# Tuning an antibody against a bacterial UBP-type domain

The target, a bacterial UBP-type domain-containing protein: MAQECAHLDQIRITDTDKHVCEDCVKTGSSWVHLRLCLSCGHVGCCDSSPNRHASKHFITSGHPLVRSIEAGESWVWCYVDRVVAGELAE

The starting antibody Fv: VH: QVQLVQSGGGVVQPRRSLRLSCAASGFTSTYYYDHWVRQAPGKGLEWVAVIVYDGSVKYYADSVKGRFTVSRDNSKNTLYLQMNSLRAEDTSVYYCARETYSIDPETDDLEIEITWGQGTLVTVSS VL: QPVLTQPPSASGSPGQRVTISCSGSSSYSIDLAVNWYQQLPGTAPKLLIYSNSRRASGVPDRFSGSKSGTSASLAISGLQSEDEAVYYCAALPFRRPQGDVFGGGTKLTVL

Backbone model:
Amino acid sequence: MAQECAHLDQIRITDTDKHVCEDCVKTGSSWVHLRLCLSCGHVGCCDSSPNRHASKHFITSGHPLVRSIEAGESWVWCYVDRVVAGELAE
Amino acid sequence: QVQLVQSGGGVVQPRRSLRLSCAASGFTSTYYYDHWVRQAPGKGLEWVAVIVYDGSVKYYADSVKGRFTVSRDNSKNTLYLQMNSLRAEDTSVYYCARETYSIDPETDDLEIEITWGQGTLVTVSS
Amino acid sequence: QPVLTQPPSASGSPGQRVTISCSGSSSYSIDLAVNWYQQLPGTAPKLLIYSNSRRASGVPDRFSGSKSGTSASLAISGLQSEDEAVYYCAALPFRRPQGDVFGGGTKLTVL
């Protein structure tokens, strides 16, 4: 069994045409990599970024799942269960 | 003021069982993860188990899987580690730890804190 | 099973800067956070650095962390005798349902 995640039923959105961190652009800040919230479609920056907006979104919204939207990456991360919870096709 | 108070250690013979307790107080965070981490005498830290804050998932190190069970009683705000089929290599100081997440309302920063219990020695010997 | 590798020991004189490395496989790279812990003799570990470079509450700014690819570093500037301790890095394995993996620890001696 590759992963255990109890939150996959919260996926509502699986792709986006956004290519920026929504919160960083409001302040002119930079990001390293982008994450798509699979519950509401928020696009935030990864934990290697100065502002870590994807993780802050989890803390404020409770939405457990993000996917990478970087080219060549297909993984889904669950913040609650701390696992790669699966993969989604591009 | 946050605090973890441990109890339940001691000396036990191989193949017997022991239950460790870790009582939490003063915590207000919504998002937290409770861990057990052990340290054999003179050795490094080894993660043992975690229970996620909503209880949805529990994870175990391969060295204890099938023998140890982590649990939490929210009415007593107490974390437990049930250790069955104990072996000499389980001899360690066992720490509980609570990892909490919050957003500072003044700075809007994401903060992570880890509170540790004092540790309790479990000695498995004949 | 992924392993985080630390030198077993490090040393420095008071006032100097010391750096402790933590190296992992590619399965620990890319957006997985590295934490650093200090364990003083006879005590529980204490979080120093989380999310690669952020200092925990109450940790002096002479402690700093960084990460590049599969490597992380803890730096201690202005070394003091009370910094003599064992330092552990830790991170989650990528694509494995496990808790944190600890490095083997680095014993820092203050000369």

H: and L: mark the antibody's heavy and light chains, each numbered sequentially; unprefixed residues belong to the target. The site spanned a helix bearing K56, F58 and I59, the nearby loop residue R52, and a strand-loop-strand stretch from W77 to V84. All structures and binding changes here were computed, not measured.

## 1. L:A33N/L:R54Q

L:A33 had no steady contact, while L:R54 lay against R52, positive beside positive. The mutant gave a predicted affinity gain and became the best design so far. L:N33 hydrogen-bonded to D47, and L:Q54 only grazed R52. The added bond, relief from repulsion, or both may have helped.

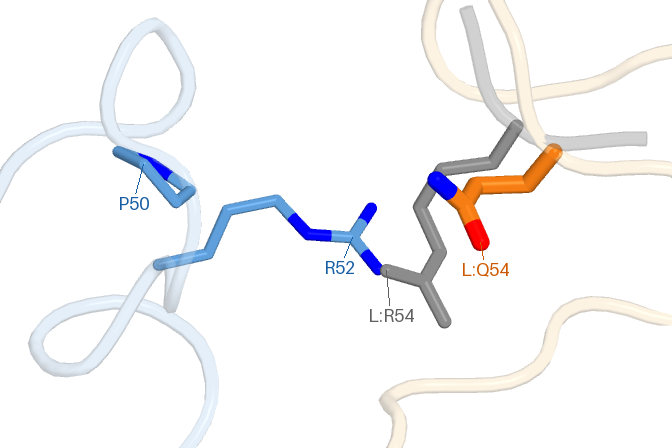
L:R54Q near P50 and R52, with the old side chain gray, the new one orange and target residues blue. In every panel, a dashed line is a polar contact in that particular model; a bond that most other predictions lack is treated as absent in the text.

## 2. H:Y31F/H:Y101I/L:P93D/L:F94P

H:Y31 touched F58, I59 and G62; H:Y101 touched I59 and hydrogen-bonded to R82. L:P93 made no steady contact, and L:F94 rested on V84. Predicted affinity rose, and all four mutations were kept.

H:F31 and H:I101 offered nonpolar surfaces to the helix, while L:P94 met W77 and formed a backbone-to-backbone hydrogen bond with V84. L:D93 had no steady partner. These changes plausibly outweighed lost hydrogen bonds to R82 and D81, though none can be credited alone.

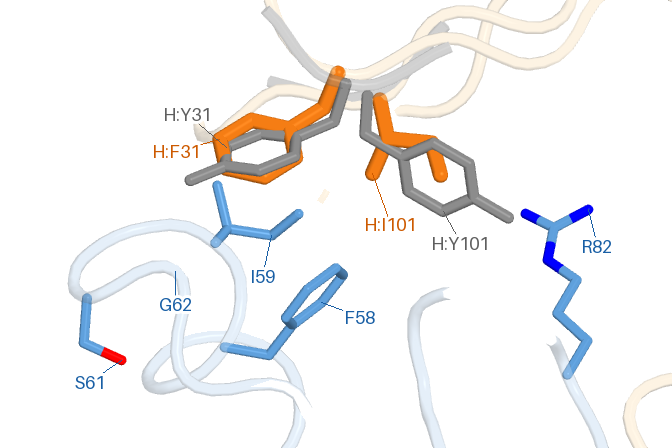
H:Y31F and H:Y101I with F58, I59, S61, G62 and R82.

## 3. H:D109S

H:D109, in CDR-H3, only brushed K56. According to the prediction, serine held the target about equally well, and it was not adopted. The faint contact vanished, suggesting that this charge contributed little.

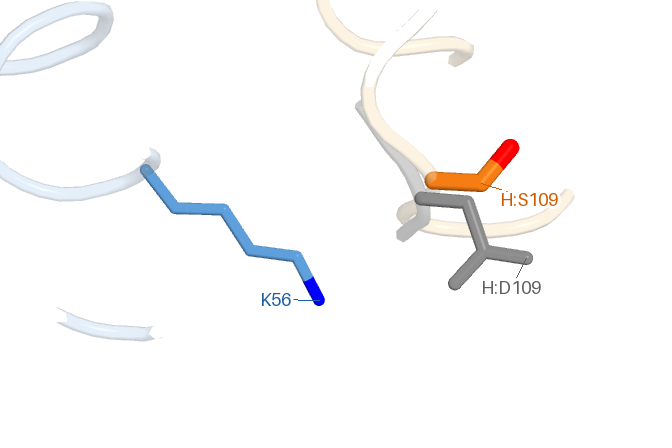
H:D109S beside K56.

## 4. H:Y59K

H:Y59, in CDR-H2, lay against D81 and hydrogen-bonded to it. The modelled interaction was essentially unaffected, so tyrosine stayed. Lysine bonded to the D81 backbone, perhaps compensating, while L:P97 lost contact with V83.

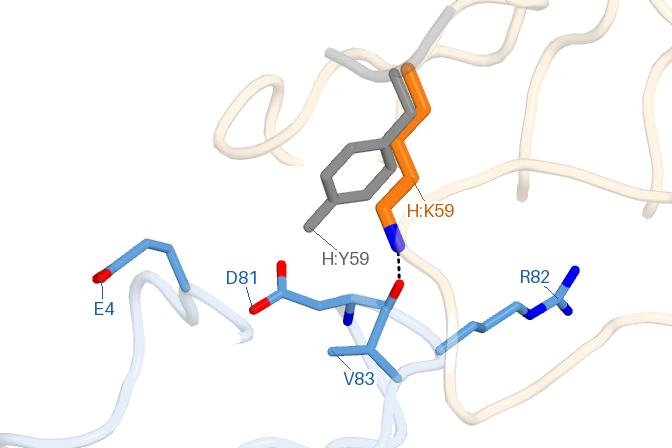
H:Y59K with E4, D81, R82 and V83.

## 5. H:V52L

H:V52, also in CDR-H2, rested against V80. The mutant was predicted to bind more strongly and became the best design so far. Yet leucine made only glancing contact with V80, so the contacts do not explain the gain.

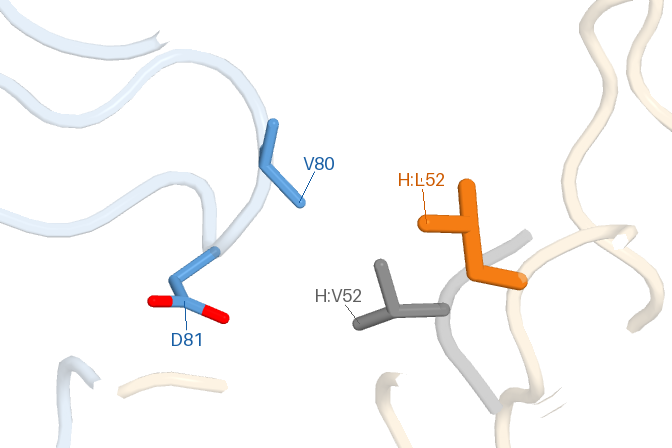
H:V52L near V80 and D81.

## 6. H:E99K

H:E99, in CDR-H3, formed a salt bridge with R82. The result was a large predicted affinity loss, and the mutant was dropped. It could not be placed reliably on the target. Reversing the charge probably turned attraction to R82 into repulsion.

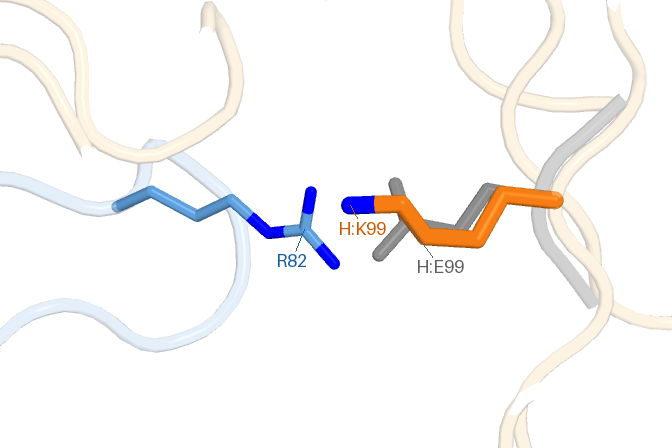
H:E99K beside R82, with the mutant laid onto the earlier design's pose.

## 7. L:R95Y

L:R95, in CDR-L3, skimmed M1, E4 and V83. Computed affinity was about the same after the swap, so arginine stayed. Tyrosine settled against V84, apparently trading one minor interaction for another.

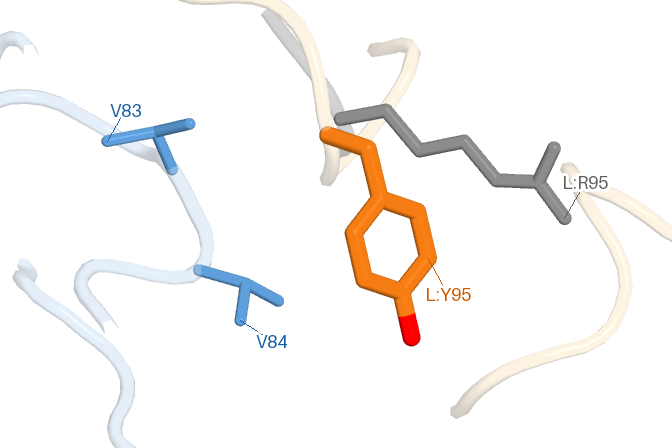
L:R95Y with V83 and V84.

## 8. H:Y33L/L:S51W/L:D93E/L:P97H

H:Y33 hydrogen-bonded to the Y79 and V80 backbone and leaned on R82. L:S51 bonded to R52, L:D93 grazed R82, and L:P97 touched E4 and V83. The prediction made this mutant far worse at holding the target, and it was discarded.

H:L33 and L:W51 still touched their arginines but lost the hydrogen bonds, a plausible cost. L:E93 had no steady contact, and a new bond from L:H97 to the E4 backbone did not rescue the combination.

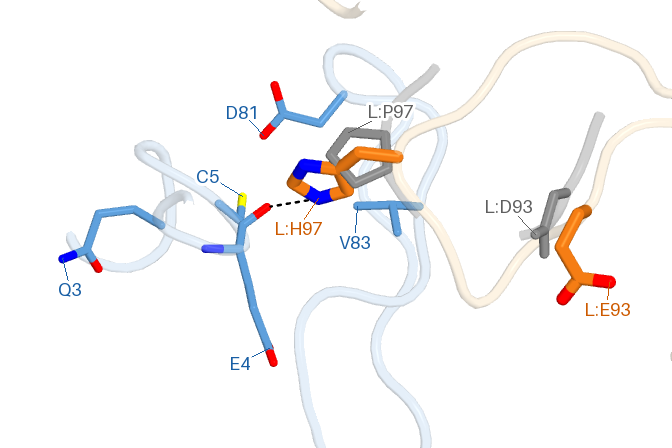
L:P97H and L:D93E with Q3, E4, C5, D81 and V83.

## 9. H:Y33N/H:V57S/H:L110V/L:P97R

H:Y33 gripped the Y79 and V80 backbone, and H:V57 brushed V80 and D81. H:L110 lay across R52, S55 and K56, and L:P97 met E4 and V83. The modelled interaction was strongly disfavoured, and nothing was kept. No trustworthy binding geometry emerged; shortening H:Y33 and H:L110 may have weakened both parts of the site.

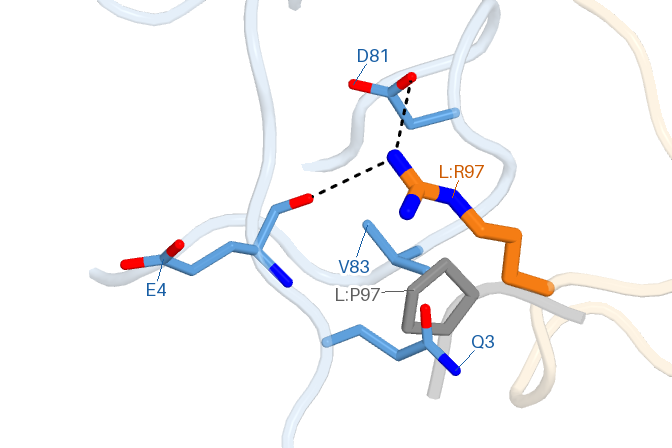
L:P97R with Q3, E4, D81 and V83.

## 10. H:Y33Q/H:E99Q/H:I101T/L:L92A

H:Y33, H:E99 and L:L92 all met R82, while H:I101 touched I59. This mutant was expected to bind far less strongly and was rejected. Its placement was uncertain, but removing both the countercharge and the bulky side chains around R82 is a likely cause.

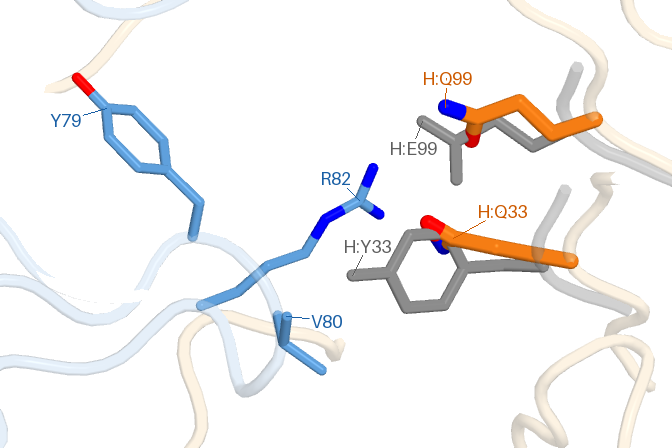
H:Y33Q and H:E99Q with Y79, V80 and R82, the mutant laid onto the earlier design's pose.

## 11. H:F31Y/H:V57Y/H:T100S/L:N33A

H:F31 covered F58 and I59. H:V57 grazed V80 and D81, L:N33 grazed D47, and H:T100 had no steady contact. The mutant showed a predicted affinity loss and was set aside.

H:Y57 leaned on D81, but H:Y31 missed I59 and L:A33 lost D47. H:Y59's bond to D81 and H:L110's contact with S55 also disappeared. These scattered losses may have added up.

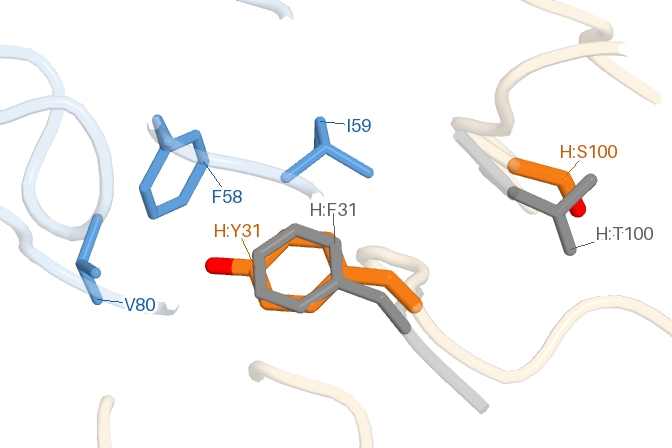
H:F31Y and H:T100S with F58, I59 and V80.

## 12. L:S53N/L:R95Y

L:S53 had no steady partner, and L:R95 skimmed M1, E4 and V83. Predicted affinity held roughly level, and neither mutation was kept. L:N53 also found no partner and L:Y95 again met V84, suggesting some freedom at both positions.

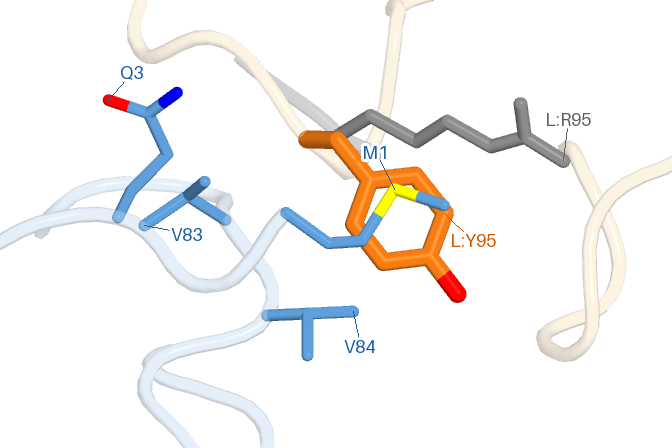
L:R95Y with M1, Q3, V83 and V84.

## 13. H:F31Y/H:L52G/H:Y59D/H:D108T

H:F31 covered F58 and I59, H:L52 brushed V80, and H:Y59 bonded to D81. H:D108 held K56 through a salt bridge and a backbone hydrogen bond. By the prediction, the mutant held the target far less well, and it was dropped.

H:Y31 gained a bond to the I59 backbone, and H:S56 one to D81. However, H:G52 and H:D59 lost contact, and H:T108 kept only the backbone bond. Losing the salt bridge and putting an acid near D81 are plausible penalties.

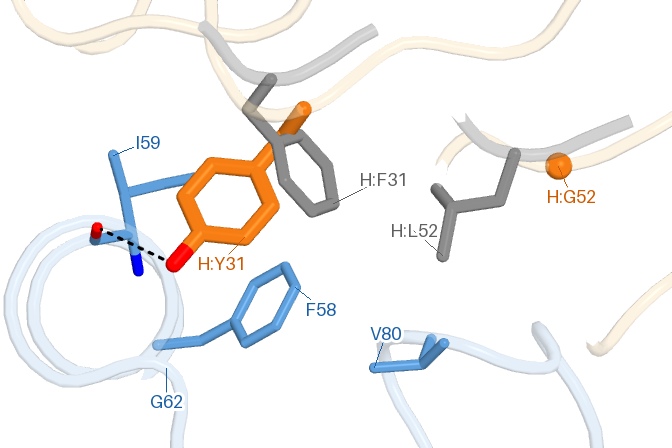
H:F31Y and H:L52G with F58, I59, G62 and V80.

## 14. H:I114V/L:I30V

Neither H:I114 nor L:I30 steadily touched the target. The computed interaction was largely unaffected, so both isoleucines stayed. L:V30 reached W75 and W77, but this extra nonpolar contact brought no evident benefit.

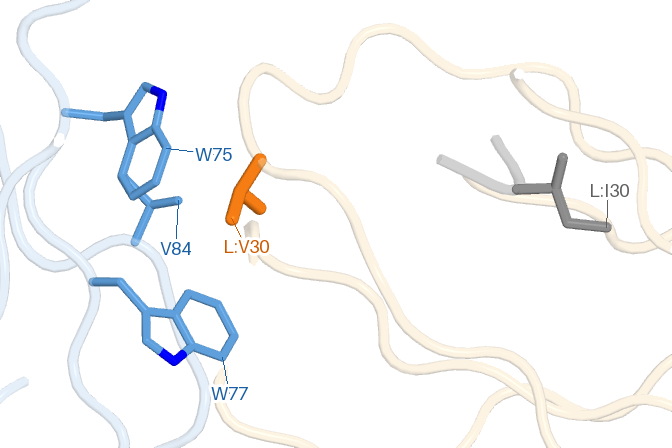
L:I30V with W75, W77 and V84, the old binder laid onto the new pose.

## 15. H:I103V/L:R95Y

H:I103 sat against K56 and I59, and L:R95 lightly touched M1, E4 and V83. The mutant was predicted to bind about as strongly as the best design so far, which was retained. H:V103 kept both contacts and added T60, L:Y95 met V84, and H:L110 lost S55. Valine, branched like isoleucine, seemed an adequate substitute.

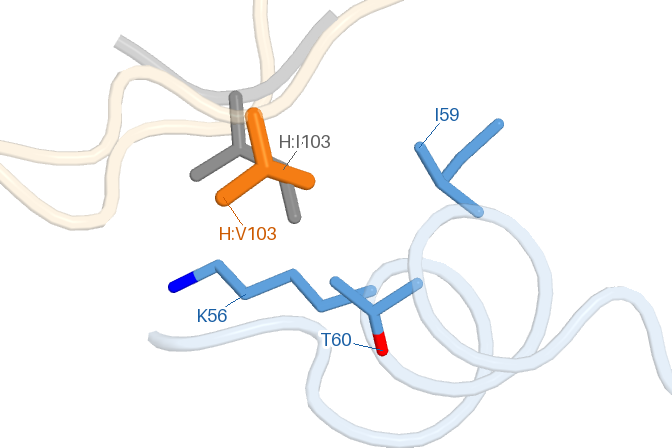
H:I103V with K56, I59 and T60.

## 16. H:V57Y/H:I101L/H:S102T/H:I103V

H:V57 grazed V80 and D81, H:I101 touched I59, H:S102 had no steady contact, and H:I103 met K56 and I59. Predicted affinity fell sharply, and the mutant was discarded.

The helix contacts survived, and H:Y57 bonded to the D81 backbone while H:Y59 lost its bond to D81, as in mutant 11. The tyrosines may have competed, but the contacts hardly explain so large a drop.

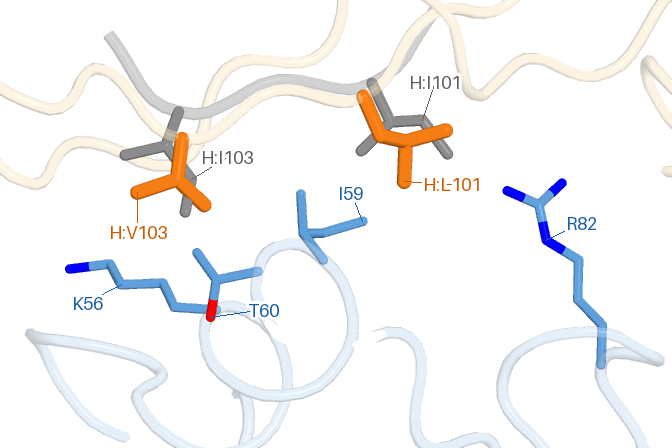
H:I103V and H:I101L with K56, I59, T60 and R82.

## 17. H:Y59R/H:I103L/L:L92Q/L:P97R

H:Y59 bonded to D81, H:I103 met K56 and I59, L:L92 leaned on R82, and L:P97 touched E4 and V83. Modelled affinity was far lower, and the mutant was rejected.

L:Q92 gained a bond to the R82 backbone, but H:R59 only skimmed E4 and D81, H:L103 lost I59, and L:R97 had no steady contact. H:D108's salt bridge to K56 also broke. The damage was probably shared.

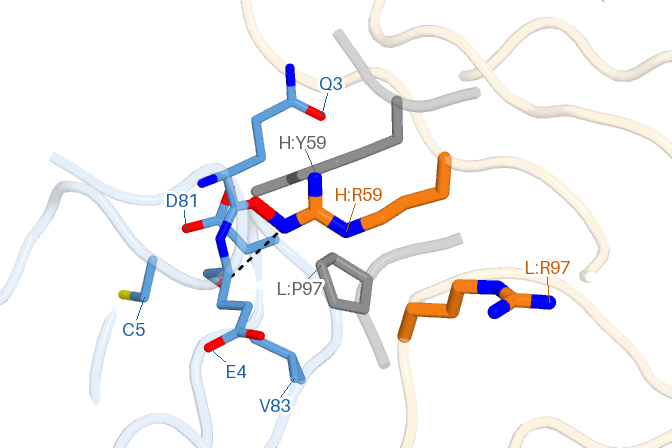
L:P97R and H:Y59R with Q3, E4, C5, D81 and V83.

## The best design

Mutant 5 was the overall best, combining H:Y31F/H:V52L/H:Y101I with L:A33N/L:R54Q/L:P93D/L:F94P. Its interface was confidently modelled, and its predicted binding was far better than the start's.

Its sequence: VH: QVQLVQSGGGVVQPRRSLRLSCAASGFTSTFYYDHWVRQAPGKGLEWVAVILYDGSVKYYADSVKGRFTVSRDNSKNTLYLQMNSLRAEDTSVYYCARETISIDPETDDLEIEITWGQGTLVTVSS VL: QPVLTQPPSASGSPGQRVTISCSGSSSYSIDLNVNWYQQLPGTAPKLLIYSNSQRASGVPDRFSGSKSGTSASLAISGLQSEDEAVYYCAALDPRRPQGDVFGGGTKLTVL

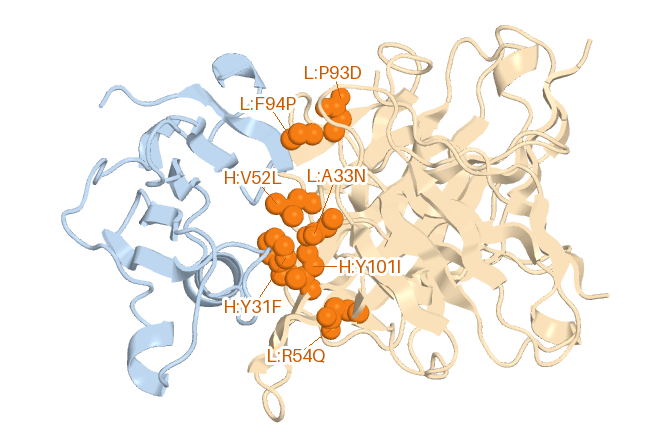
The final complex, with the target pale blue, the binder pale orange and side chains that differ from the start as orange spheres.

## What this target wants

The predictions favoured an acid at H:99 facing R82, flanked by H:Y33 and L:L92, with the tyrosine also bonding to the Y79 and V80 backbone. On the helix, they favoured nonpolar H:F31, H:I101 and H:I103 (or valine) over F58 and I59, with H:L110 and acidic H:D108 at K56.

Around the edges, the favoured design had L:S51 bonding to R52, a hydrogen-bond donor at H:59 (tyrosine or lysine) for D81, L:P94 at W77 and V84, and L:P97 at E4 and V83. Leucine beat valine at H:52, for unclear reasons.

The clearest thing to avoid was a positive charge at H:99; one at L:54, beside R52, was also suspect. Every replacement of H:Y33 or L:P97 came with a large predicted loss, though always alongside other mutations. Extra contacts alone did not guarantee a predicted gain.